# Mutating a minibinder against the toxin RelE

The target, the addiction module toxin RelE from Paenibacillaceae: MAKTVKSKYLSENEQKTIRRWIPIMIKQKSRTEEQKENRAKTFLKLRYKILGSGKTRIVYDLKNGYVLKIAISRRGLRSNQREYDIYTRCSRRMRRYLCPVMEHGHGWIIMKKLKRRAVLSDKDEMTLSKIRNRFLKEKIVARSLREKNLARYKKRFVVIDYGSFRFINQYAEEA

The starting design, a 69-residue minibinder: DDDFTEDERRVIRLVEEYVRRRHPAAYRSGVSREIRAAVRTIMSEGFGVAIATQSVIEDVQDEIEDRPA

The predicted pose of the binder on its target:
């Protein structure tokens, strides 16, 4: 069935290119952040504008209201998996705080593009602490709730990068 | 080292024990500075000893997987 293979957001050629990138990325020697980004750009040659990059992922603007995050390190693969797992497994109540995950595949994830970046003030610390505690009650450690990882949708915060979130494992609960 | 809190010291000890046992090559290479920095960061976010220990162990595992063979 064609629908089990096809993406709503990426062509077959784009998916094939990303699939070929991943083993190359895994075998690369330790390199600077800039070197990893440049290798990814050179290999992928995607037609999309780059919105940003960091140590683990490069982010493209698909120009249709969505972003594409491609792993450029092993951590990036785990970050993509965590975003997918957190979004799909958390309660509907907690999803309101999370940028929606639309699709994921080998080495890539598609998420909604939220344009309004958060600008934090001192009064927001209490709100962020409450959000952190709500996630914790649902066994999710909401790490790095800071300005660069937050957007604002109407009056609420939405986390646009939650690749650092963790499920509480059995070790932590038994302490 | 003297400016770590008691809870921070406890997390450092727990993580170092884990790394010594599970990743001896990384322990011998001297990841202690990275552990201390990670503990300081996660505990500044308001998490307790158990959660901080899990989180730093996961950070160390991520770091080890990114190292060349």
């Amino acid at each position: 069935m064609a629908k089990t293979v096809k993406s709503k957001y990426l062509s077959e050629n784009e998916q094939k290119t990303i699939r070929r990138w991943i083993p190359i990325m895994i075998k690369q020697k330790s390199r600077t952040e800039e070197q990893k980004e440049n290798r990814a750009k050179t290999f992928l040659k995607l037609r999309y504008k780059i919105l940003g990059s960091g140590k683990t992922r490069i982010v493209y603007d698909l120009k249709n209201g969505y972003v594409l995050k491609i792993a450029i390190s092993r951590r990036g693969l785990r970050s993509n998996q965590r975003e997918y797992d957190i979004y799909t497994r958390c309660s509907r109540r907690m999803r309101r705080y999370l940028c929606p995950v639309m699709e994921h595949g080998h080495g890539w994830i598609i998420m909604k593009k939220l344009k309004r970046r958060a600008v934090l003030s001192d009064k927001d610390e209490m709100t962020l602490s409450k959000i952190r505690n709500r996630f914790l009650k649902e066994k999710i450690v909401a790490r790095s709730l800071r300005e660069k990882n937050l957007a604002r949708y109407k009056k609420r915060f939405v986390v646009i990068d939650y690749g650092s979130f963790r499920f509480i494992n059995q070790y932590a609960e038994e302490a | 080292d003297d400016d770590f809190t008691e809870d921070e010291r406890r997390v450092i000890r727990l993580v170092e024990e884990y790394v010594r046992r599970r990743h001896p090559a990384a322990y011998r290479s001297g990841v202690s500075r990275e552990i201390r920095a990670a503990v300081r960061t996660i505990m500044s976010e308001g998490f307790g000893v158990a959660i901080a220990t899990q989180s730093v162990i996961e950070d160390v595992q991520d770091e080890i997987e990114d190292r060349p063979a």

Nothing was tested in the laboratory: all structures and effects on binding were computed predictions.

The site combined hydrophobic residues with many arginines. From the binder, Phe47 in a loop lay against target Arg132 and Val141, Ile51 in helix 3 against target Leu136 and Val141, and Ile42 in helix 2 against target Arg143. Binder Gln54 hydrogen-bonded to the backbone of target Phe167 and Asn169. Further along helix 3, Glu58, Asp59, Asp62, Glu63, Glu65 and Asp66 formed salt bridges with a group comprising target Arg75, Arg78, Arg82, Arg143 and Arg166.

Each mutant was made from, and compared with, the incumbent, meaning the best design so far. Residues below belong to the binder unless marked as the target's.

## Phe47 to Ala and Glu58 to Asp

With Phe47 changed to Ala and Glu58 to Asp, the mutant was predicted to bind far more weakly than the starting design. Phe47 had rested on target Arg132 and Val141, while Glu58 had lain against target Arg166 and paired with its charge. The mutant could not be placed reliably on the target. Losing an aromatic ring and shortening an acid's reach could each have hurt, but their effects were not separated.

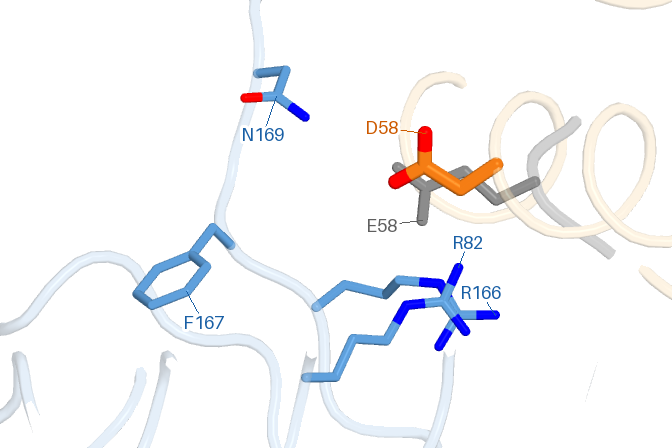
Glu58 to Asp near target Arg82, Arg166, Phe167 and Asn169, with the old side chain gray, the new one orange and target residues blue. In every panel, a dashed line is a polar contact in that particular model; the text goes by what most predictions agree on, which may be fewer bonds.

## Glu65 to Tyr

Glu65 to Tyr was predicted to be neutral, so the starting design remained the incumbent. Late in helix 3, the glutamate's salt bridge with target Arg78 gave way to tyrosine packing on that arginine and a backbone hydrogen bond to target Arg74. Aromatic rings can lie favorably against arginine, so one interaction may have compensated for another.

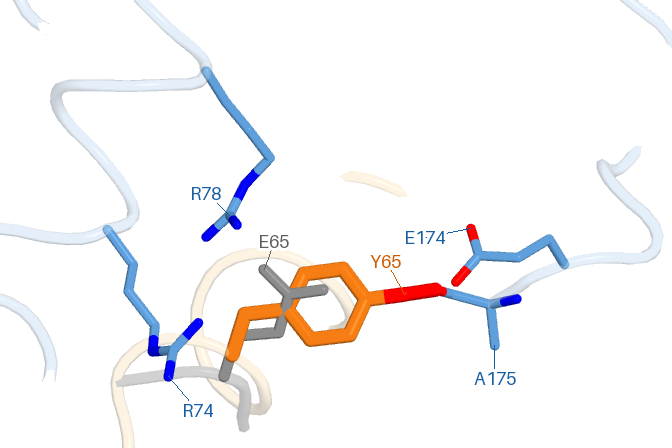
Glu65 to Tyr, with target Arg74, Arg78, Glu174 and Ala175.

## Glu65 to Asp

Glu65 to Asp left the score about level and was not kept. The shorter acid still paired with target Arg78 and added a backbone hydrogen bond to target Arg74, while Asp62 lost one to target Arg78. Side-chain length seemed to matter little here.

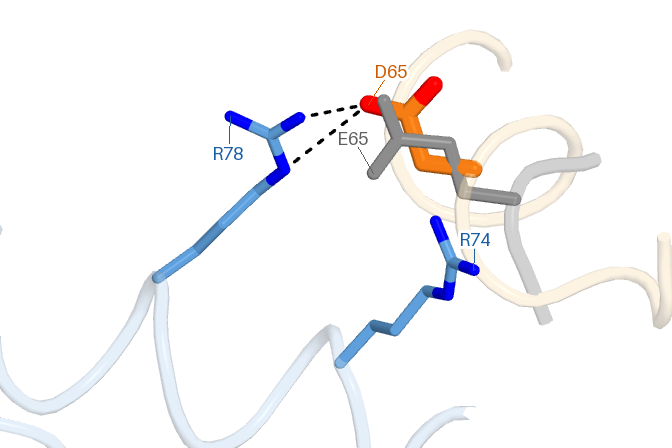
Glu65 to Asp beside target Arg74 and Arg78.

## Ala50 to Pro

The Ala50 to Pro mutant was predicted to bind more tightly and became the incumbent. Alanine had only grazed target Ala172 and Ala175, whereas proline settled against the latter. Glu58 also gained a hydrogen bond to target Asn169. Proline often disrupts helices but is tolerated in their first turn. Near the start of helix 3, it plausibly added nonpolar contact while stiffening the backbone.

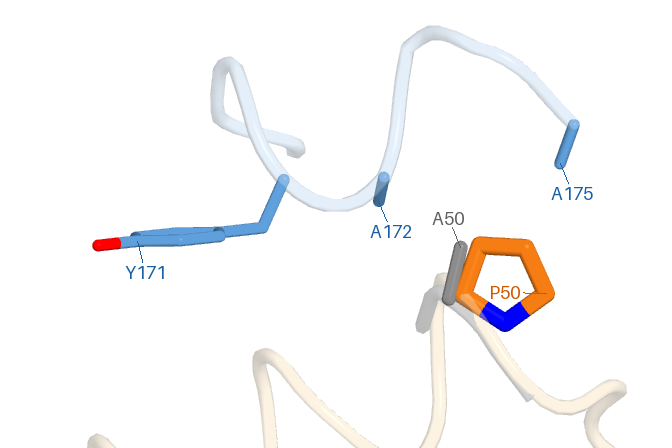
Ala50 to Pro, with target Tyr171, Ala172 and Ala175.

## Glu17 to Ala, Arg28 to Gly and Ser55 to Val

The combination of Glu17 to Ala, Arg28 to Gly and Ser55 to Val was far superior by the score, and all three were carried forward. Position 17 in helix 1 and position 28 in a loop had no lasting contact with the target before or after. In helix 3, Ser55 had only skimmed target Val141 and Arg143 in the incumbent, and valine now packed against that arginine. Glu58, meanwhile, lost its packing on target Arg166 and its hydrogen bond to target Asn169.

Arginine has a hydrocarbon stem that can accommodate a nonpolar neighbor. That made Val55 the likeliest contributor, although the other mutations could have acted through the fold.

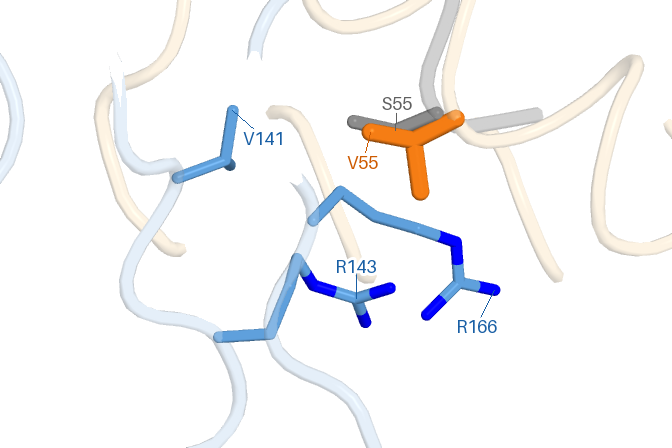
Ser55 to Val among target Val141, Arg143 and Arg166.

## Ile51 to Met

Ile51 to Met was predicted to be strongly deleterious and was discarded. Isoleucine had sat against target Val141, and with methionine no dependable binding arrangement emerged. Both residues are hydrophobic, but isoleucine is branched and compact while methionine is long and flexible. This single mutation suggested that the position required a particular shape as well as nonpolar character.

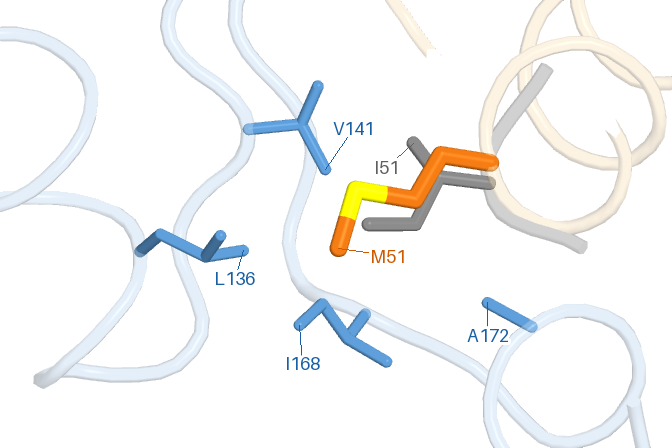
Ile51 to Met, with target Leu136, Val141, Ile168 and Ala172.

## Asp66 to Thr and Pro68 to Asn

Together, Asp66 to Thr and Pro68 to Asn were predicted to be neutral, and the incumbent stayed. Asp66 had formed salt bridges with target Arg75 and Arg78, while threonine scarcely reached the latter. In the terminal loop, Pro68 had touched target Ser30, and asparagine found no steady partner. Asp59 also lost its salt bridge to target Arg143, and Asp62 its backbone hydrogen bond to target Arg78. The contacts did not explain why these losses cost so little.

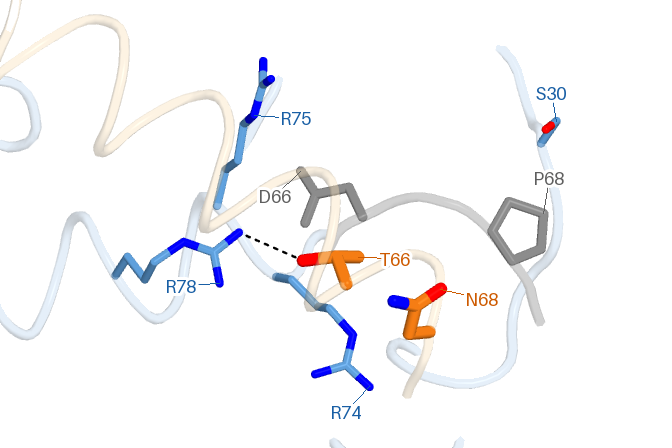
Asp66 to Thr and Pro68 to Asn, with target Ser30, Arg74, Arg75 and Arg78.

## Ile42 to Val and Ile51 to Pro

The mutant carrying Ile42 to Val and Ile51 to Pro was far inferior by the score and was dropped. The isoleucines had contacted target Arg143 and Val141, respectively, but the mutant's placement was too uncertain to assign contacts. Valine shortened one side chain, and proline reshaped the other and may have distorted helix 3. The earlier methionine result made position 51 a suspect without clearing position 42.

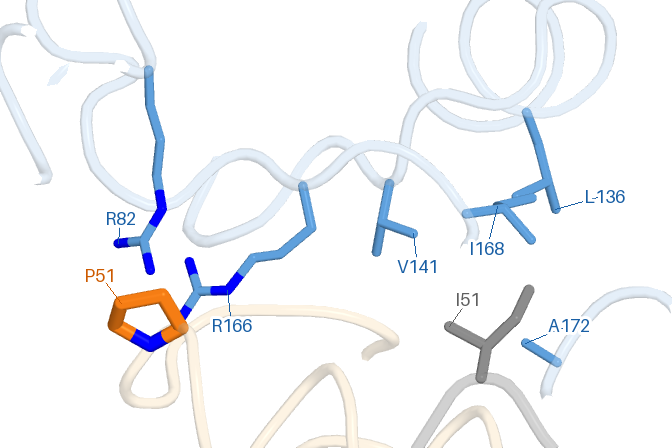
Ile51 to Pro, with the mutant overlaid on the earlier design's pose, near target Leu136, Val141, Ile168 and Ala172.

## Val49 to Ile and Val55 to Ser

Combining Val49 to Ile with Val55 to Ser gave a mutant predicted to bind much more weakly, so both valines stayed. Neither residue at position 49 in helix 3 engaged the target steadily. Restoring Ser55 reduced the packing on target Arg143 to a glancing contact with it and target Val141. New packing by Glu58 on target Arg166 and Asp66 on target Arg75 did not compensate. This strengthened the case for Val55, though again it had not changed alone.

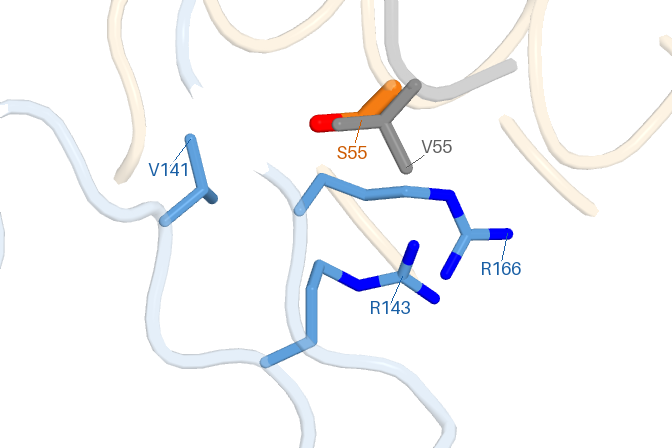
Val55 to Ser beside target Val141, Arg143 and Arg166.

## Phe47 to Tyr, Pro50 to Ile and Asp59 to Leu

Phe47 to Tyr, Pro50 to Ile and Asp59 to Leu were jointly predicted to be highly deleterious and were rejected. The binder sat differently on the target. Position 47 moved from target Arg132, Leu136 and Val141 to target Ile168, and position 50 lost touch with target Ala172 and Ala175. Asp59 had paired with target Arg143 and Arg166, whereas Leu59 lay on target Leu136 and Val141. The leucine may have competed for the patch that Phe47 had occupied, but no single mutation could be blamed.

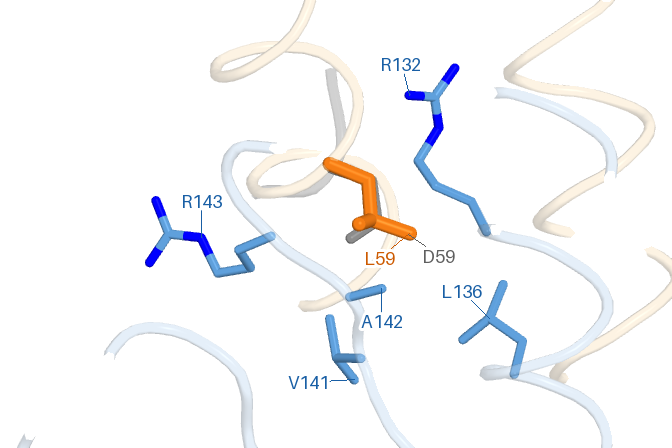
Asp59 to Leu, with the old binder overlaid on the new pose, near target Arg132, Leu136, Val141 and Arg143.

## Ile42 to Lys

Ile42 to Lys made the design markedly inferior by the score, and the incumbent stood. Where isoleucine had packed against target Arg143, lysine brought a positive charge close to it. Nearby Glu45, which in the incumbent paired with that arginine and hydrogen-bonded to the backbone of target Ser144, lost both interactions. Phe47 also came away from target Arg132. Repulsion and lost packing probably unsettled this region, outweighing new contacts with target Ile168, Tyr171 and Ala175.

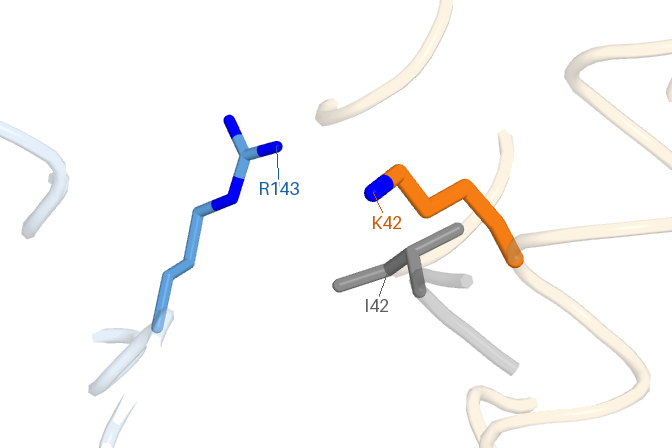
Ile42 to Lys next to target Arg143.

## Glu45 to Gln and Val55 to Gln

With Glu45 to Gln and Val55 to Gln, the design was predicted to bind more weakly, and neither mutation was retained. In helix 2, Gln45 preserved the backbone hydrogen bonds involving target Arg132 and Ser144 but lacked the charge for a salt bridge with target Arg143. Gln55 hydrogen-bonded to that arginine and packed on target Val141 and Arg166. Elsewhere, Pro50 lost its target packing and Gln54 left target Ala172. The missing charge, a shift caused by the longer residue at 55, or both could have been responsible.

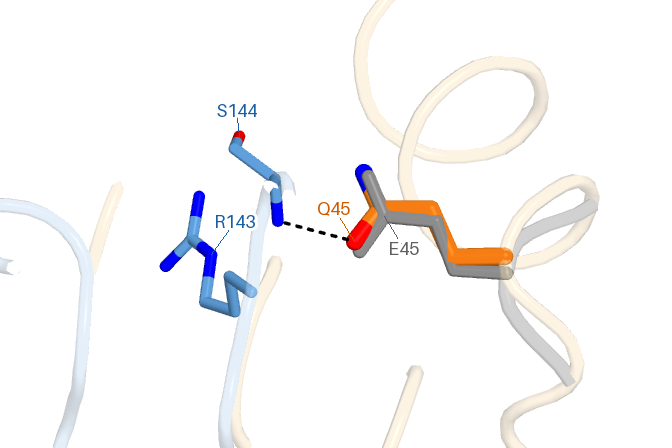
Glu45 to Gln, with target Arg143 and Ser144.

## Thr41 to Lys and Asp62 to His

The pairing of Thr41 to Lys with Asp62 to His was predicted to be beneficial and gave a new incumbent. Thr41 in helix 2 had lightly brushed target Arg143, and lysine sat near the like charge of target Arg146. Asp62 had packed on target Arg75 and Arg78 and formed salt bridges with target Arg78 and Arg82, whereas histidine only rested on target Arg78. Val55 gained packing on target Arg166, and Glu65 lost its salt bridge.

These contacts did not readily explain the gain. Histidine against arginine or the extra Val55 packing may have helped, but neither mutation was tried alone.

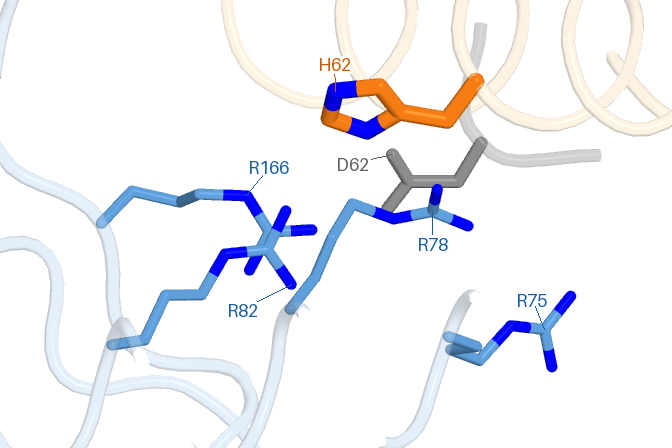
Asp62 to His among target Arg75, Arg78, Arg82 and Arg166.

## Ile42 to Arg, Glu63 to Asp and Glu65 to Arg

A mutant with Ile42 to Arg, Glu63 to Asp and Glu65 to Arg was predicted to bind far more weakly and was set aside. Ile42 had lain against target Arg143 and Glu63 had paired with target Arg75, while Glu65 no longer had a regular partner. No trustworthy complex was obtained for the mutant. Repulsion at position 42 would have matched the lysine result, although the other mutations may have contributed.

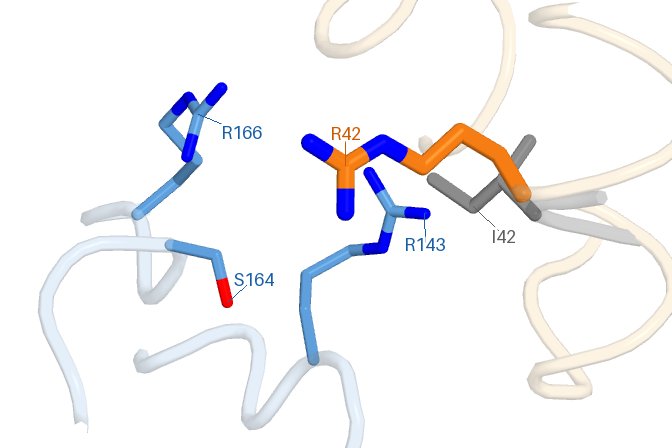
Ile42 to Arg, with the mutant overlaid on the earlier design's pose, near target Arg143, Ser164 and Arg166.

## Glu65 to Ala

Glu65 to Ala was predicted to be neutral and was not adopted. Neither side chain held a persistent target contact, consistent with the position's earlier tolerance of tyrosine and aspartate.

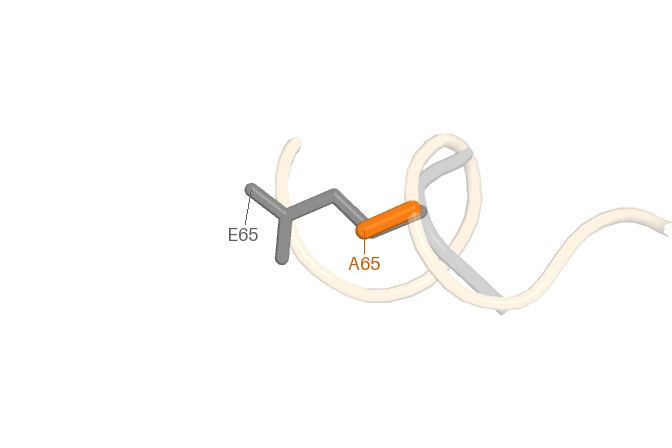
Glu65 to Ala, with no target residue near enough to be drawn.

## The final design and what the target favored

The best design carried Glu17 to Ala, Arg28 to Gly, Thr41 to Lys, Ala50 to Pro, Ser55 to Val and Asp62 to His. It was far superior to the start by the score, and its interface was predicted with confidence.

Its sequence: DDDFTEDERRVIRLVEAYVRRRHPAAYGSGVSREIRAAVRKIMSEGFGVPIATQVVIEDVQHEIEDRPA

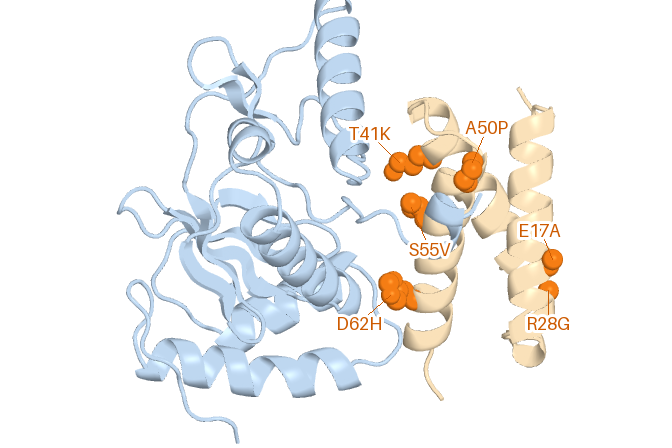
The final complex, with the target pale blue, the binder pale orange and side chains that differ from the start as orange spheres.

The predictions favored a closely fitted nonpolar center: Phe47 on target Arg132, Leu136 and Val141, a branched Ile51 on target Val141, Pro50 on target Ala172 and Ala175, and Ile42 and Val55 on target Arg143. Single mutations supported the choices at 42, 50 and 51, while the evidence for 47 and 55 came from combinations.

Around that center, the favored design kept Gln54, which was never varied, bonded to the backbone of target Phe167 and Asn169. It also kept acids facing arginines, with Glu45 at target Arg143, and Glu58 and Asp59 at target Arg166. Acids late in helix 3 appeared less essential, since those at 62, 65 and 66 were each replaced, alone or in a pair of mutations, without a predicted penalty.

The predictions argued against positive charge at 42 and against reshaping Ile51. Less directly, they disfavored polar residues at 55, replacing Phe47, and shortening or removing the central acids.